# Side-chain replacements in a minibinder for N-acetylglutamate synthase

The target, N-acetylglutamate synthase from Bacteroidota (possibly one domain of it): MEPEINYHNKQFRVVFNSSAGEVDAGLVFTYRQNRHILTCSYAGGTILQGFILGKIDPANGNLDFVYQQINSAGVLSSGTCHSVPKVLPSGKLQLYESWKWTFGRSGKGTSILEEI

The starting binder, 83 residues long: GAEEEEEEEEEYYEEIFQESMQAVAAGRPPSPRNAAALLRGLRRPPNRNMRQMMLFLLNGGVEPESPEEEEELEEEAEEELEQ

In silico complex, binder last:
């Protein structure tokens, strides 16, 4: 039986984002997990406050979540994200993400996060 | 106009990125077709962020360790265009 990926209290930084959007350097995501529910409160760069609510696929650790945030210009926005984990030889995770805006902004993109 | 062409180019590469990320996350290189597209994109990337994503995906999901390693990938991209 393969061990499930555990996201609880793991921290991720953005390594790359295909868009020069609001997910800037210095932003750290500290994930919380309760059973197969993922949550995260985040702030940093131009993001005053953001929140993730999502689900964790127990078979493979994939994440599907919605996010919502407000930036320093007062712009409220939200989107969806599909995130695929890769376990590095070190045991740390990389997250391969496809995201799209659904409110407040438009467009889609990709990003890579790494466990700190 | 030019703005519409840039948006279409970015959407093209976003699809390449999504497919290539699936392969790299599974421990495989991008497909030969997508690797060629990534190399062509490196010659004239739509923006700096996309350039970095192309380099990352071509390097197997690892940041290039040095400027020399980045240059090697860019040289390969130039050779791809000269075929």
């Amino acid at each position: 039986m393969e061990p499930e990926i555990n996201y609880h209290n793991k921290q991720f930084r953005v390594v790359f984002n295909s868009s020069a959007g609001e997910v800037d350097a210095g932003l750290v995501f500290t994930y919380r997990q309760n059973r197969h529910i993922l949550t995260c409160s985040y702030a940093g760069g131009t993001i005053l406050q953001g929140f993730i609510l999502g689900k964790i696929d127990p078979a493979n650790g994939n994440l599907d979540f919605v996010y919502q945030q407000i930036n320093s210009a007062g712009v409220l926005s939200s989107g969806t994200c599909h995130s695929v984990p890769k376990v590095l030889p070190s045991g740390k995770l990389q997250l391969y993400e496809s995201w799209k805006w659904t409110f407040g902004r438009s467009g889609k993109g990709t990003s890579i996060l790494e466990e700190i | 106009g030019a703005e519409e062409e840039e948006e279409e180019e970015e959407e093209y590469y976003e699809e390449i990125f999504q497919e290539s990320m699936q392969a790299v996350a599974a421990g495989r290189p991008p497909s030969p077709r997508n690797a060629a597209a990534l190399l062509r994109g490196l010659r004239r990337p739509p923006n700096r962020n996309m350039r970095q994503m192309m380099l990352f995906l071509l390097n197997g999901g690892v940041e290039p360790e040095s400027p020399e390693e980045e240059e090697e990938l860019e040289e390969e991209a130039e050779e791809e265009l000269e075929q």

The site is mostly a strand surface, bordered by the target's S18–G21 loop. It combines nonpolar patches (F16, Y96, I112) with hydroxyl groups (S18, S98, T110) and charges (K108, E114). The binder meets it mainly with helices 1 and 3.

All structures and binding outcomes here come from prediction, not experiment. Each step alters the working design, the best binder so far, and its replacements carry forward only where stated.

## Step 1: M to F at position 21, N to D at position 49

Binder M21, in helix 1, packs against target Y96, E97, T110 and I112. Binder N49, in helix 3, hydrogen-bonds to the target backbone at N17 and S19. The variant is predicted to perform like the working design, which stays unchanged.

F21 keeps the packing and adds target S111, while D49, lacking an amide donor, loses the hydrogen bonds. A gain and a loss may cancel.

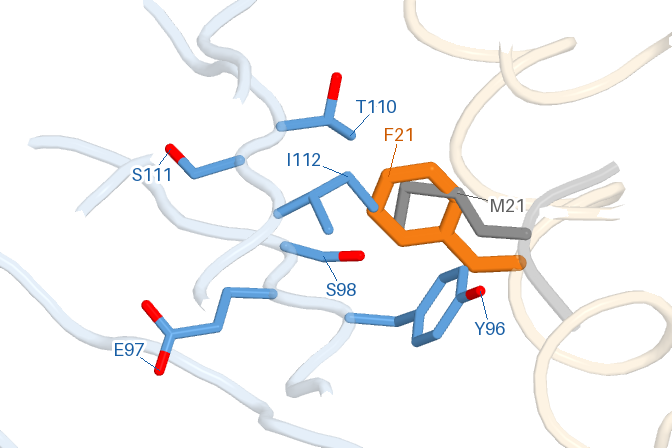
M to F at position 21 near target Y96, T110 and I112, with the old side chain gray, the new one orange and target residues blue. Dashes in these pictures mark polar contacts in a single prediction; the description keeps to bonds found in a majority of the models.

## Step 2: Q to L at position 22, Q to N at position 52, E to K at position 63

Binder Q22, in helix 1, has no lasting contact; Q52 in helix 3 and E63 in a loop lie against target F16. Relative to the working design, this combination is predicted to bind better, and all three replacements are kept.

N52 and K63 still meet target F16, L22 grazes target V84, and binder Q18 gains a hydrogen bond to target S98. Lysine may suit the neighborhood of target E114 better than glutamate, but no replacement is isolated.

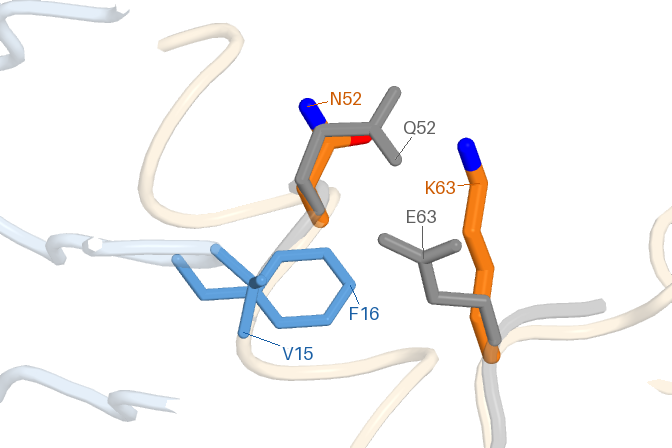
E to K at position 63 and Q to N at position 52, with target V15 and F16.

## Step 3: Q to W at position 18, M to Y at position 21

Binder Q18, in helix 1, hydrogen-bonds to target S98, and M21 now packs against target Y96, E97 and S98. Bearing these replacements, the binder is expected to bind much less strongly.

No reliable bound arrangement emerges. Large rings on neighboring helical turns may crowd the strands.

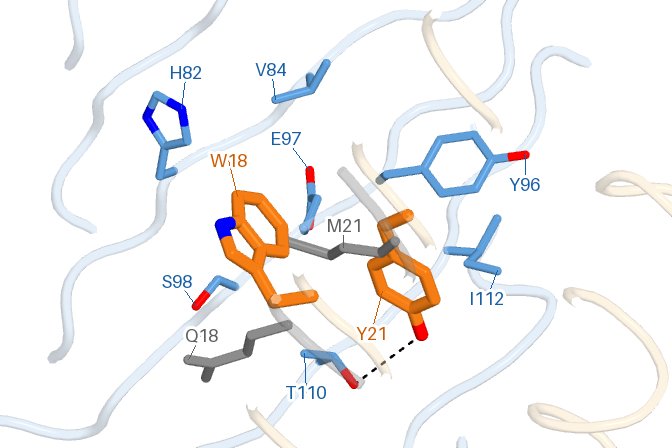
Q to W at position 18 and M to Y at position 21, with target Y96, S98 and T110.

## Step 4: F to N at position 17, F to Q at position 56

Binder F17, in helix 1, rests on target S18 and T110; F56, in helix 3, covers target F16, Y96 and I112. The prediction flags a possible large loss of affinity.

The binder's placement becomes uncertain. Exchanging both rings for amides plausibly removes too much nonpolar surface.

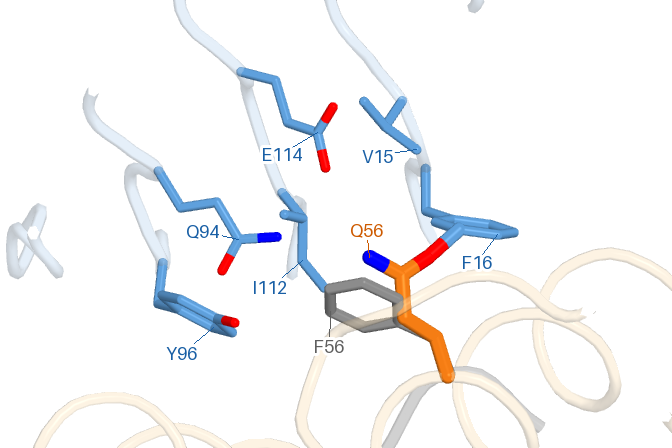
F to Q at position 56, with target F16, Y96 and I112.

## Step 5: Q to Y at position 18, F to N at position 56

These replacements remove binder Q18, bonded to target S98, and F56, which covers the nonpolar patch. The result is modelled as a far looser binder than the working design.

Y18 packs against target H82 and S98 without the hydrogen bond, and the smaller N56 no longer reaches target Y96. Either loss could matter.

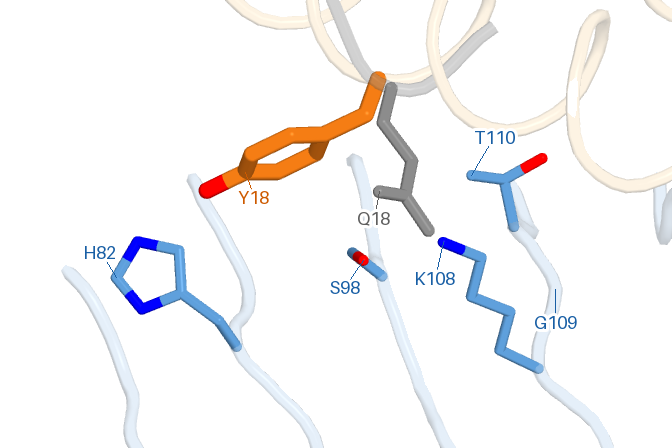
Q to Y at position 18, with target H82 and S98.

## Step 6: M to L at position 21, K to L at position 63

Binder M21 lies across target Y96, E97 and S98, and K63 against target F16. In the prediction, the variant badly underperforms the working design.

L21 touches target Y96 and T110, L63 retains target F16, and binder E14 loses a hydrogen bond to target T110. Branched leucine may shift helix 1, though the lost charge could also contribute.

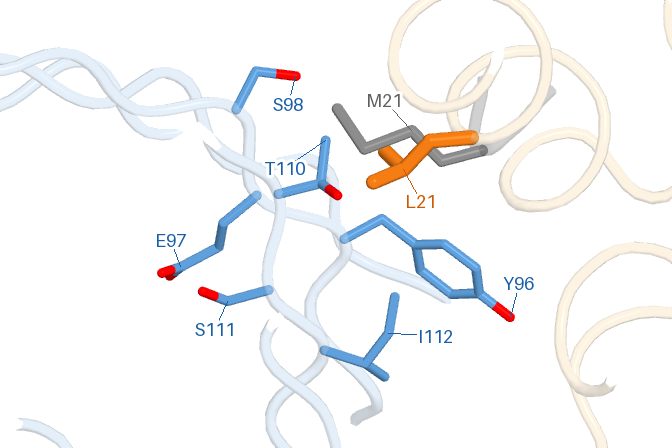
M to L at position 21, with target Y96, S98 and T110.

## Step 7: E to Y at position 14, F to Y at position 56

Binder E14, in helix 1, hydrogen-bonds to target S18 and T110, including the T110 backbone. F56 covers target F16, Y96 and I112. Relative to the working design, the pair is computed to bind worse.

Y56 keeps that packing and adds hydrogen bonds to target Q94 and E114. Y14 only packs, however, and binder E15 loses its salt bridge to target K108. The polar losses may outweigh the gains.

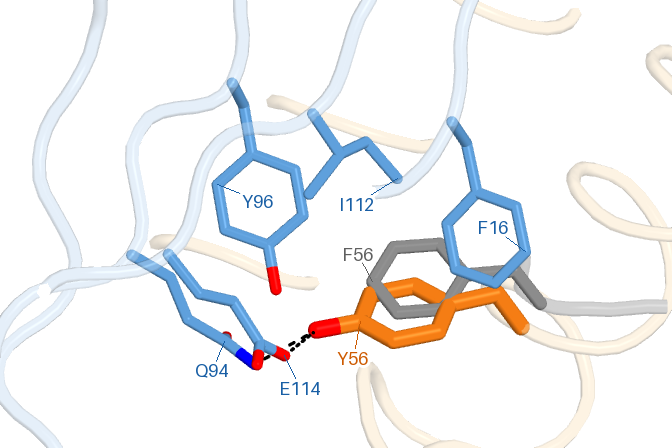
F to Y at position 56, with target F16, Q94, Y96 and E114.

## Step 8: F to Y at position 17, M to L at position 21

Binder F17 contacts target S18 and T110, and M21 the strand around target Y96. With these replacements, predicted binding is much weaker.

No dependable complex is found. L21 also features in the loss at step 6, so the added hydroxyl need not be responsible.

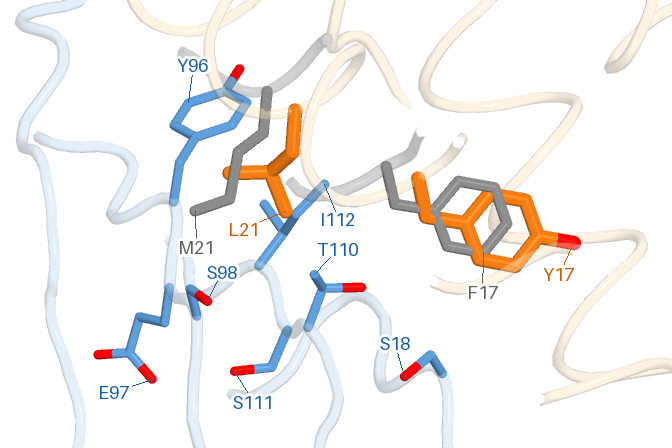
F to Y at position 17 and M to L at position 21, with target S18, Y96 and T110.

## Step 9: E to G at position 14, A to F at position 25

Binder E14 bonds to target S18 and T110, while A25, farther along helix 1, sits against target Y96. The calculation flags a possible steep drop in affinity.

The binding mode is unresolved. Glycine removes the carboxylate and tends to destabilize helices, and phenylalanine may not fit alanine's space.

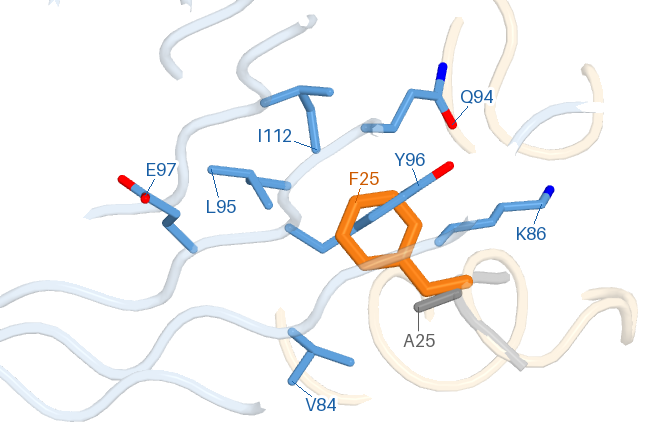
A to F at position 25, laid onto the earlier design's pose, with target V84, K86 and Y96.

## Step 10: E to L at position 14, M to Y at position 21, K to Q at position 63

Binder E14 engages target S18 and T110, M21 meets target Y96 through S98, and K63 touches target F16. The resulting binder is predicted to be far looser.

It has no trustworthy placement. Leucine cannot supply glutamate's hydrogen bonds, which offers one explanation among several.

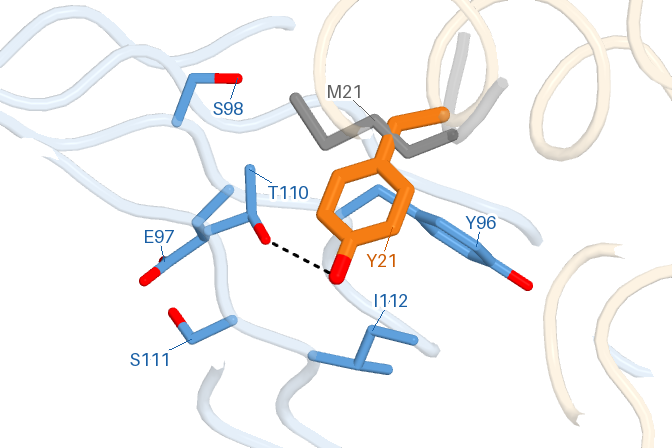
M to Y at position 21, with target Y96, S98 and T110.

## Step 11: M to A at position 21, P to R at position 32

Binder M21 packs against target Y96, E97 and S98; P32, in helix 2, makes no steady contact. The variant is predicted to outperform the working design and takes its place.

A21 touches only target Y96, and R32 stays off the interface. Binder N49 gains bonds to the target backbone at N17 and A20, and binder L57 reaches target Y96 as F56 leaves it. Alanine may let the helices reseat, or R32 may act through the fold. Size alone is no explanation, since F21 is tolerated in step 1.

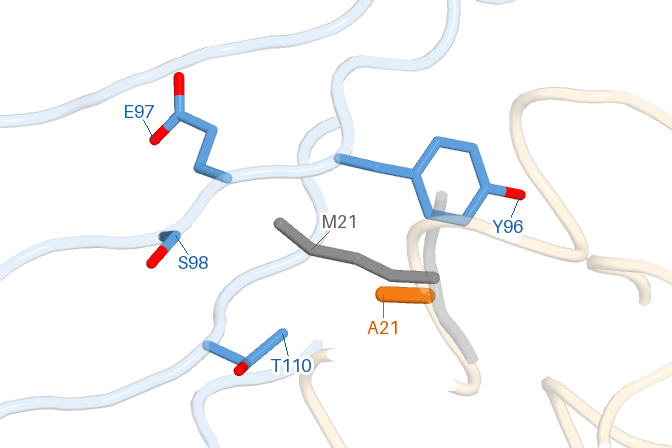
M to A at position 21, with target Y96, E97, S98 and T110.

## Step 12: F to L at position 17, P to L at position 64

Binder F17 now rests only on target S18, and P64, in a loop, has no stable contact. Relative to the working design, this pair is expected to bind better, and both replacements are kept.

L17 merely brushes target S18 and T110, and L64 gains no contact. Binder N47 now hydrogen-bonds to the target backbone at S18, while N49 shifts its bonds to S19 and G21. The benefit may be indirect, through a better fit to this loop.

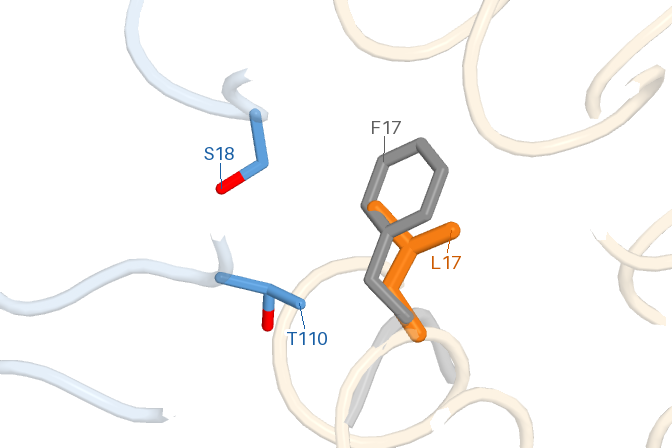
F to L at position 17, with target S18 and T110.

## Step 13: A to D at position 21, K to E at position 63

Binder A21 lightly touches target Y96 and T110. K63 now packs against target V15 and F16 and forms a salt bridge with target E114. Bearing these acidic replacements, the binder is computed to bind much less strongly.

No convincing complex emerges. E63 would probably repel target E114, and D21 may bury an unpaired charge.

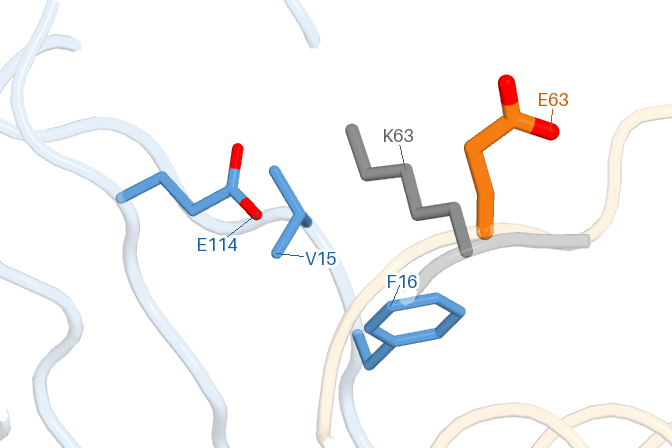
K to E at position 63, laid onto the earlier design's pose, with target V15, F16 and E114.

## Step 14: L to R at position 22, N to Y at position 47

Binder L22 grazes target V84, while N47, in a loop, bonds to the target S18 backbone and touches A20. The prediction flags a possible major affinity loss.

Neither new residue holds a contact, and binder Q18 loses its bond to target S98. Tyrosine apparently cannot substitute for the short amide, though R22 may contribute.

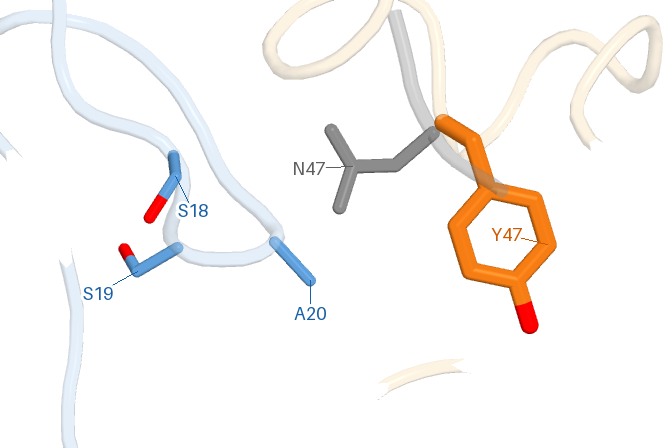
N to Y at position 47, with target S18, S19 and A20.

## Step 15: N to W at position 52, K to I at position 63

Binder N52 and K63 both touch target F16, and K63 also pairs with target E114. This variant is modelled as a looser binder than the working design.

Both new residues keep the packing, but I63 cannot form the salt bridge. Added nonpolar surface seems a poor exchange for the charge pair.

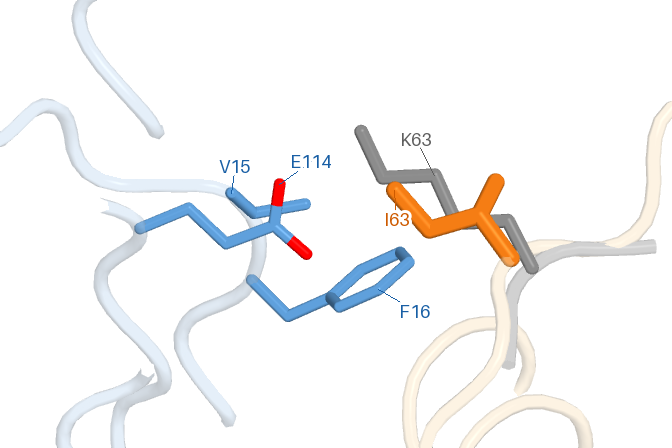
K to I at position 63, with target V15, F16 and E114.

## Step 16: E to R at position 14, F to Y at position 56

Binder E14 bonds to target S18 and T110, and F56 again spans target F16, Y96 and I112. The variant is predicted to fall far short of the working design.

Y56 bonds to target Q94 and E114 as in step 7, but R14 only touches target K108, and binder N47 loses its backbone bond. Losing the carboxylate is a likely cause, although Y56 is never tested alone.

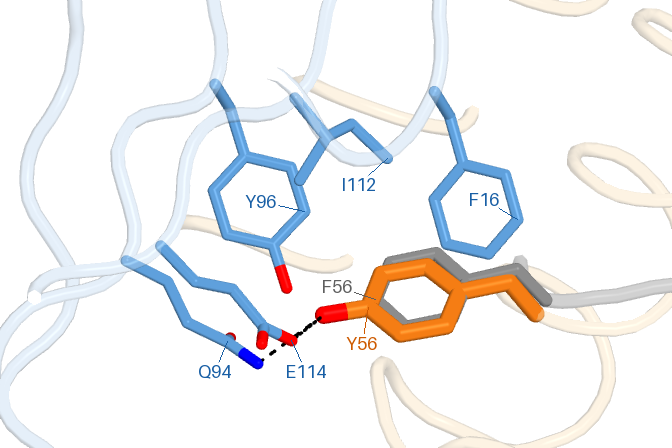
F to Y at position 56, with target Q94, Y96, I112 and E114.

## Step 17: Q to Y at position 18, A to D at position 25

Binder Q18 bonds to target S98, and A25 nestles against target V84 and Y96. Relative to the working design, the pair is expected to bind far worse.

Its position on the target is uncertain. Y18 lacks the hydrogen bond in step 5, and D25 would press a charge against nonpolar surface.

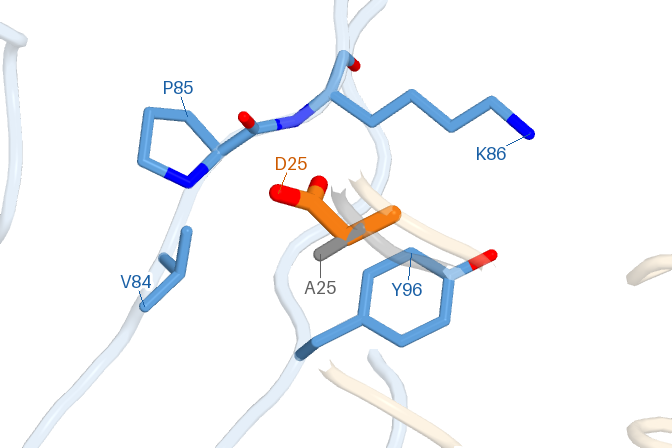
A to D at position 25, with target V84, K86 and Y96.

## Step 18: E to R at position 15, N to Y at position 49, F to H at position 56

Binder E15, in helix 1, pairs with target K108; N49 bonds to the target backbone at S19 and G21; F56 covers the nonpolar patch. With these replacements, modelled binding is much weaker.

R15 loses contact, plausibly through repulsion. Y49 packs against the target loop without hydrogen bonds, and H56 trades packing on target Y96 for a hydrogen bond. Each could contribute.

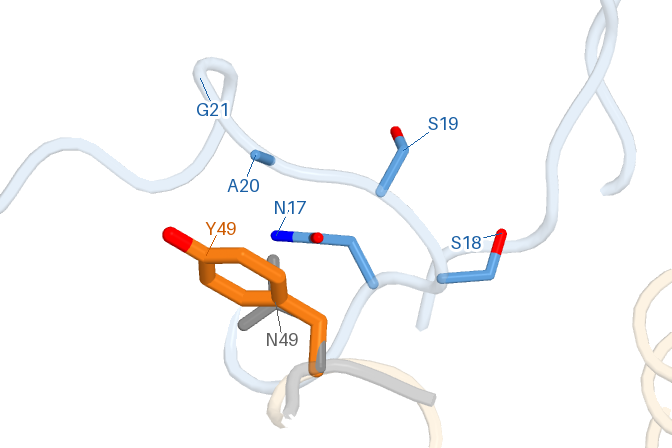
N to Y at position 49, with the target segment N17 to G21.

## Step 19: A to K at position 21, A to L at position 25

Binder A21 skims target Y96 and T110, and A25 packs against target V84 and Y96. The calculation flags a possible large fall in affinity.

K21 hydrogen-bonds to target S98, T110 and the E97 backbone, and L25 keeps alanine's partners. Yet the backbone bonds from binder V24 to target K86 and from binder G61 to target Q94 disappear. The longer side chains may prop the binder away from the strands.

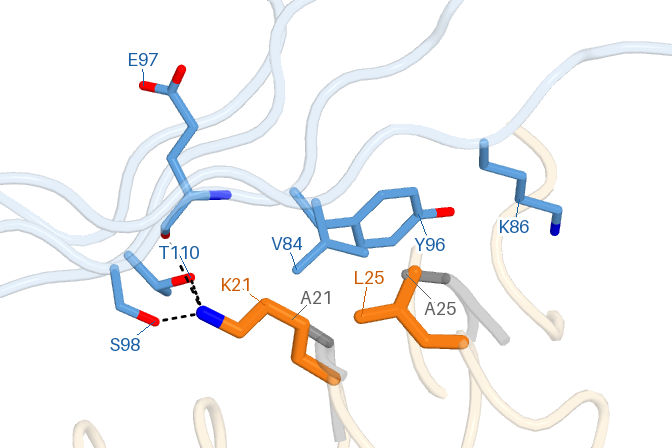
A to K at position 21 and A to L at position 25, with target V84, Y96, S98 and T110.

## The final design

The best design overall comes from step 12. Relative to the start, it carries L17, A21, L22, R32, N52, K63 and L64. It is predicted to bind far better, with a confidently modelled interface.

Its sequence: GAEEEEEEEEEYYEEILQESALAVAAGRPPSRRNAAALLRGLRRPPNRNMRNMMLFLLNGGVKLESPEEEEELEEEAEEELEQ

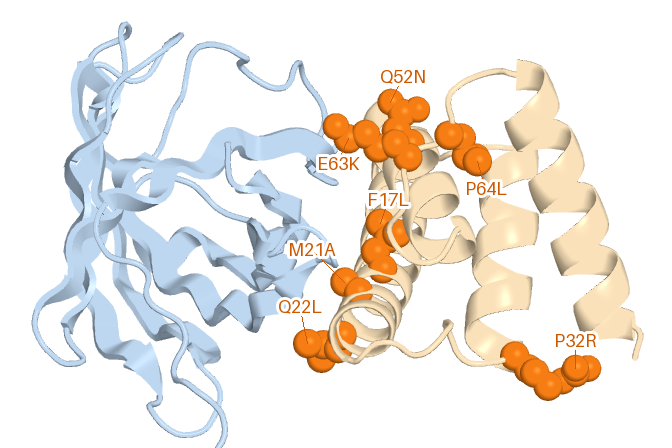
The final complex, with the target pale blue, the binder pale orange and side chains that differ from the start as orange spheres.

## What this target wants from a binder

Replacements always come in groups here, so preferences at single positions are inferences. On binder helix 1, the predictions favor E14 to accept hydrogen bonds from target S18 and T110, E15 to pair with target K108, and Q18 to bond to target S98. Alanine suits binder positions 21 and 25, near target Y96, and leucine is accommodated at 17.

On binder helix 3, they favor nonpolar M53 and F56 over target F16 and I112, with F56 also reaching Y96. Short amides at binder positions 47 and 49 engage the target loop's backbone, and binder K63 both packs on target F16 and pairs with target E114. The backbones of binder V24 and G61 bond to target K86 and Q94.

The predictions disfavor removing the carboxylate at binder position 14, reversing the charges at 15 or 63, placing rings at 18, enlarging 25, putting charge at 21, and making 56 polar. Extra contacts from a new side chain appear to help little when they cost established hydrogen bonds elsewhere.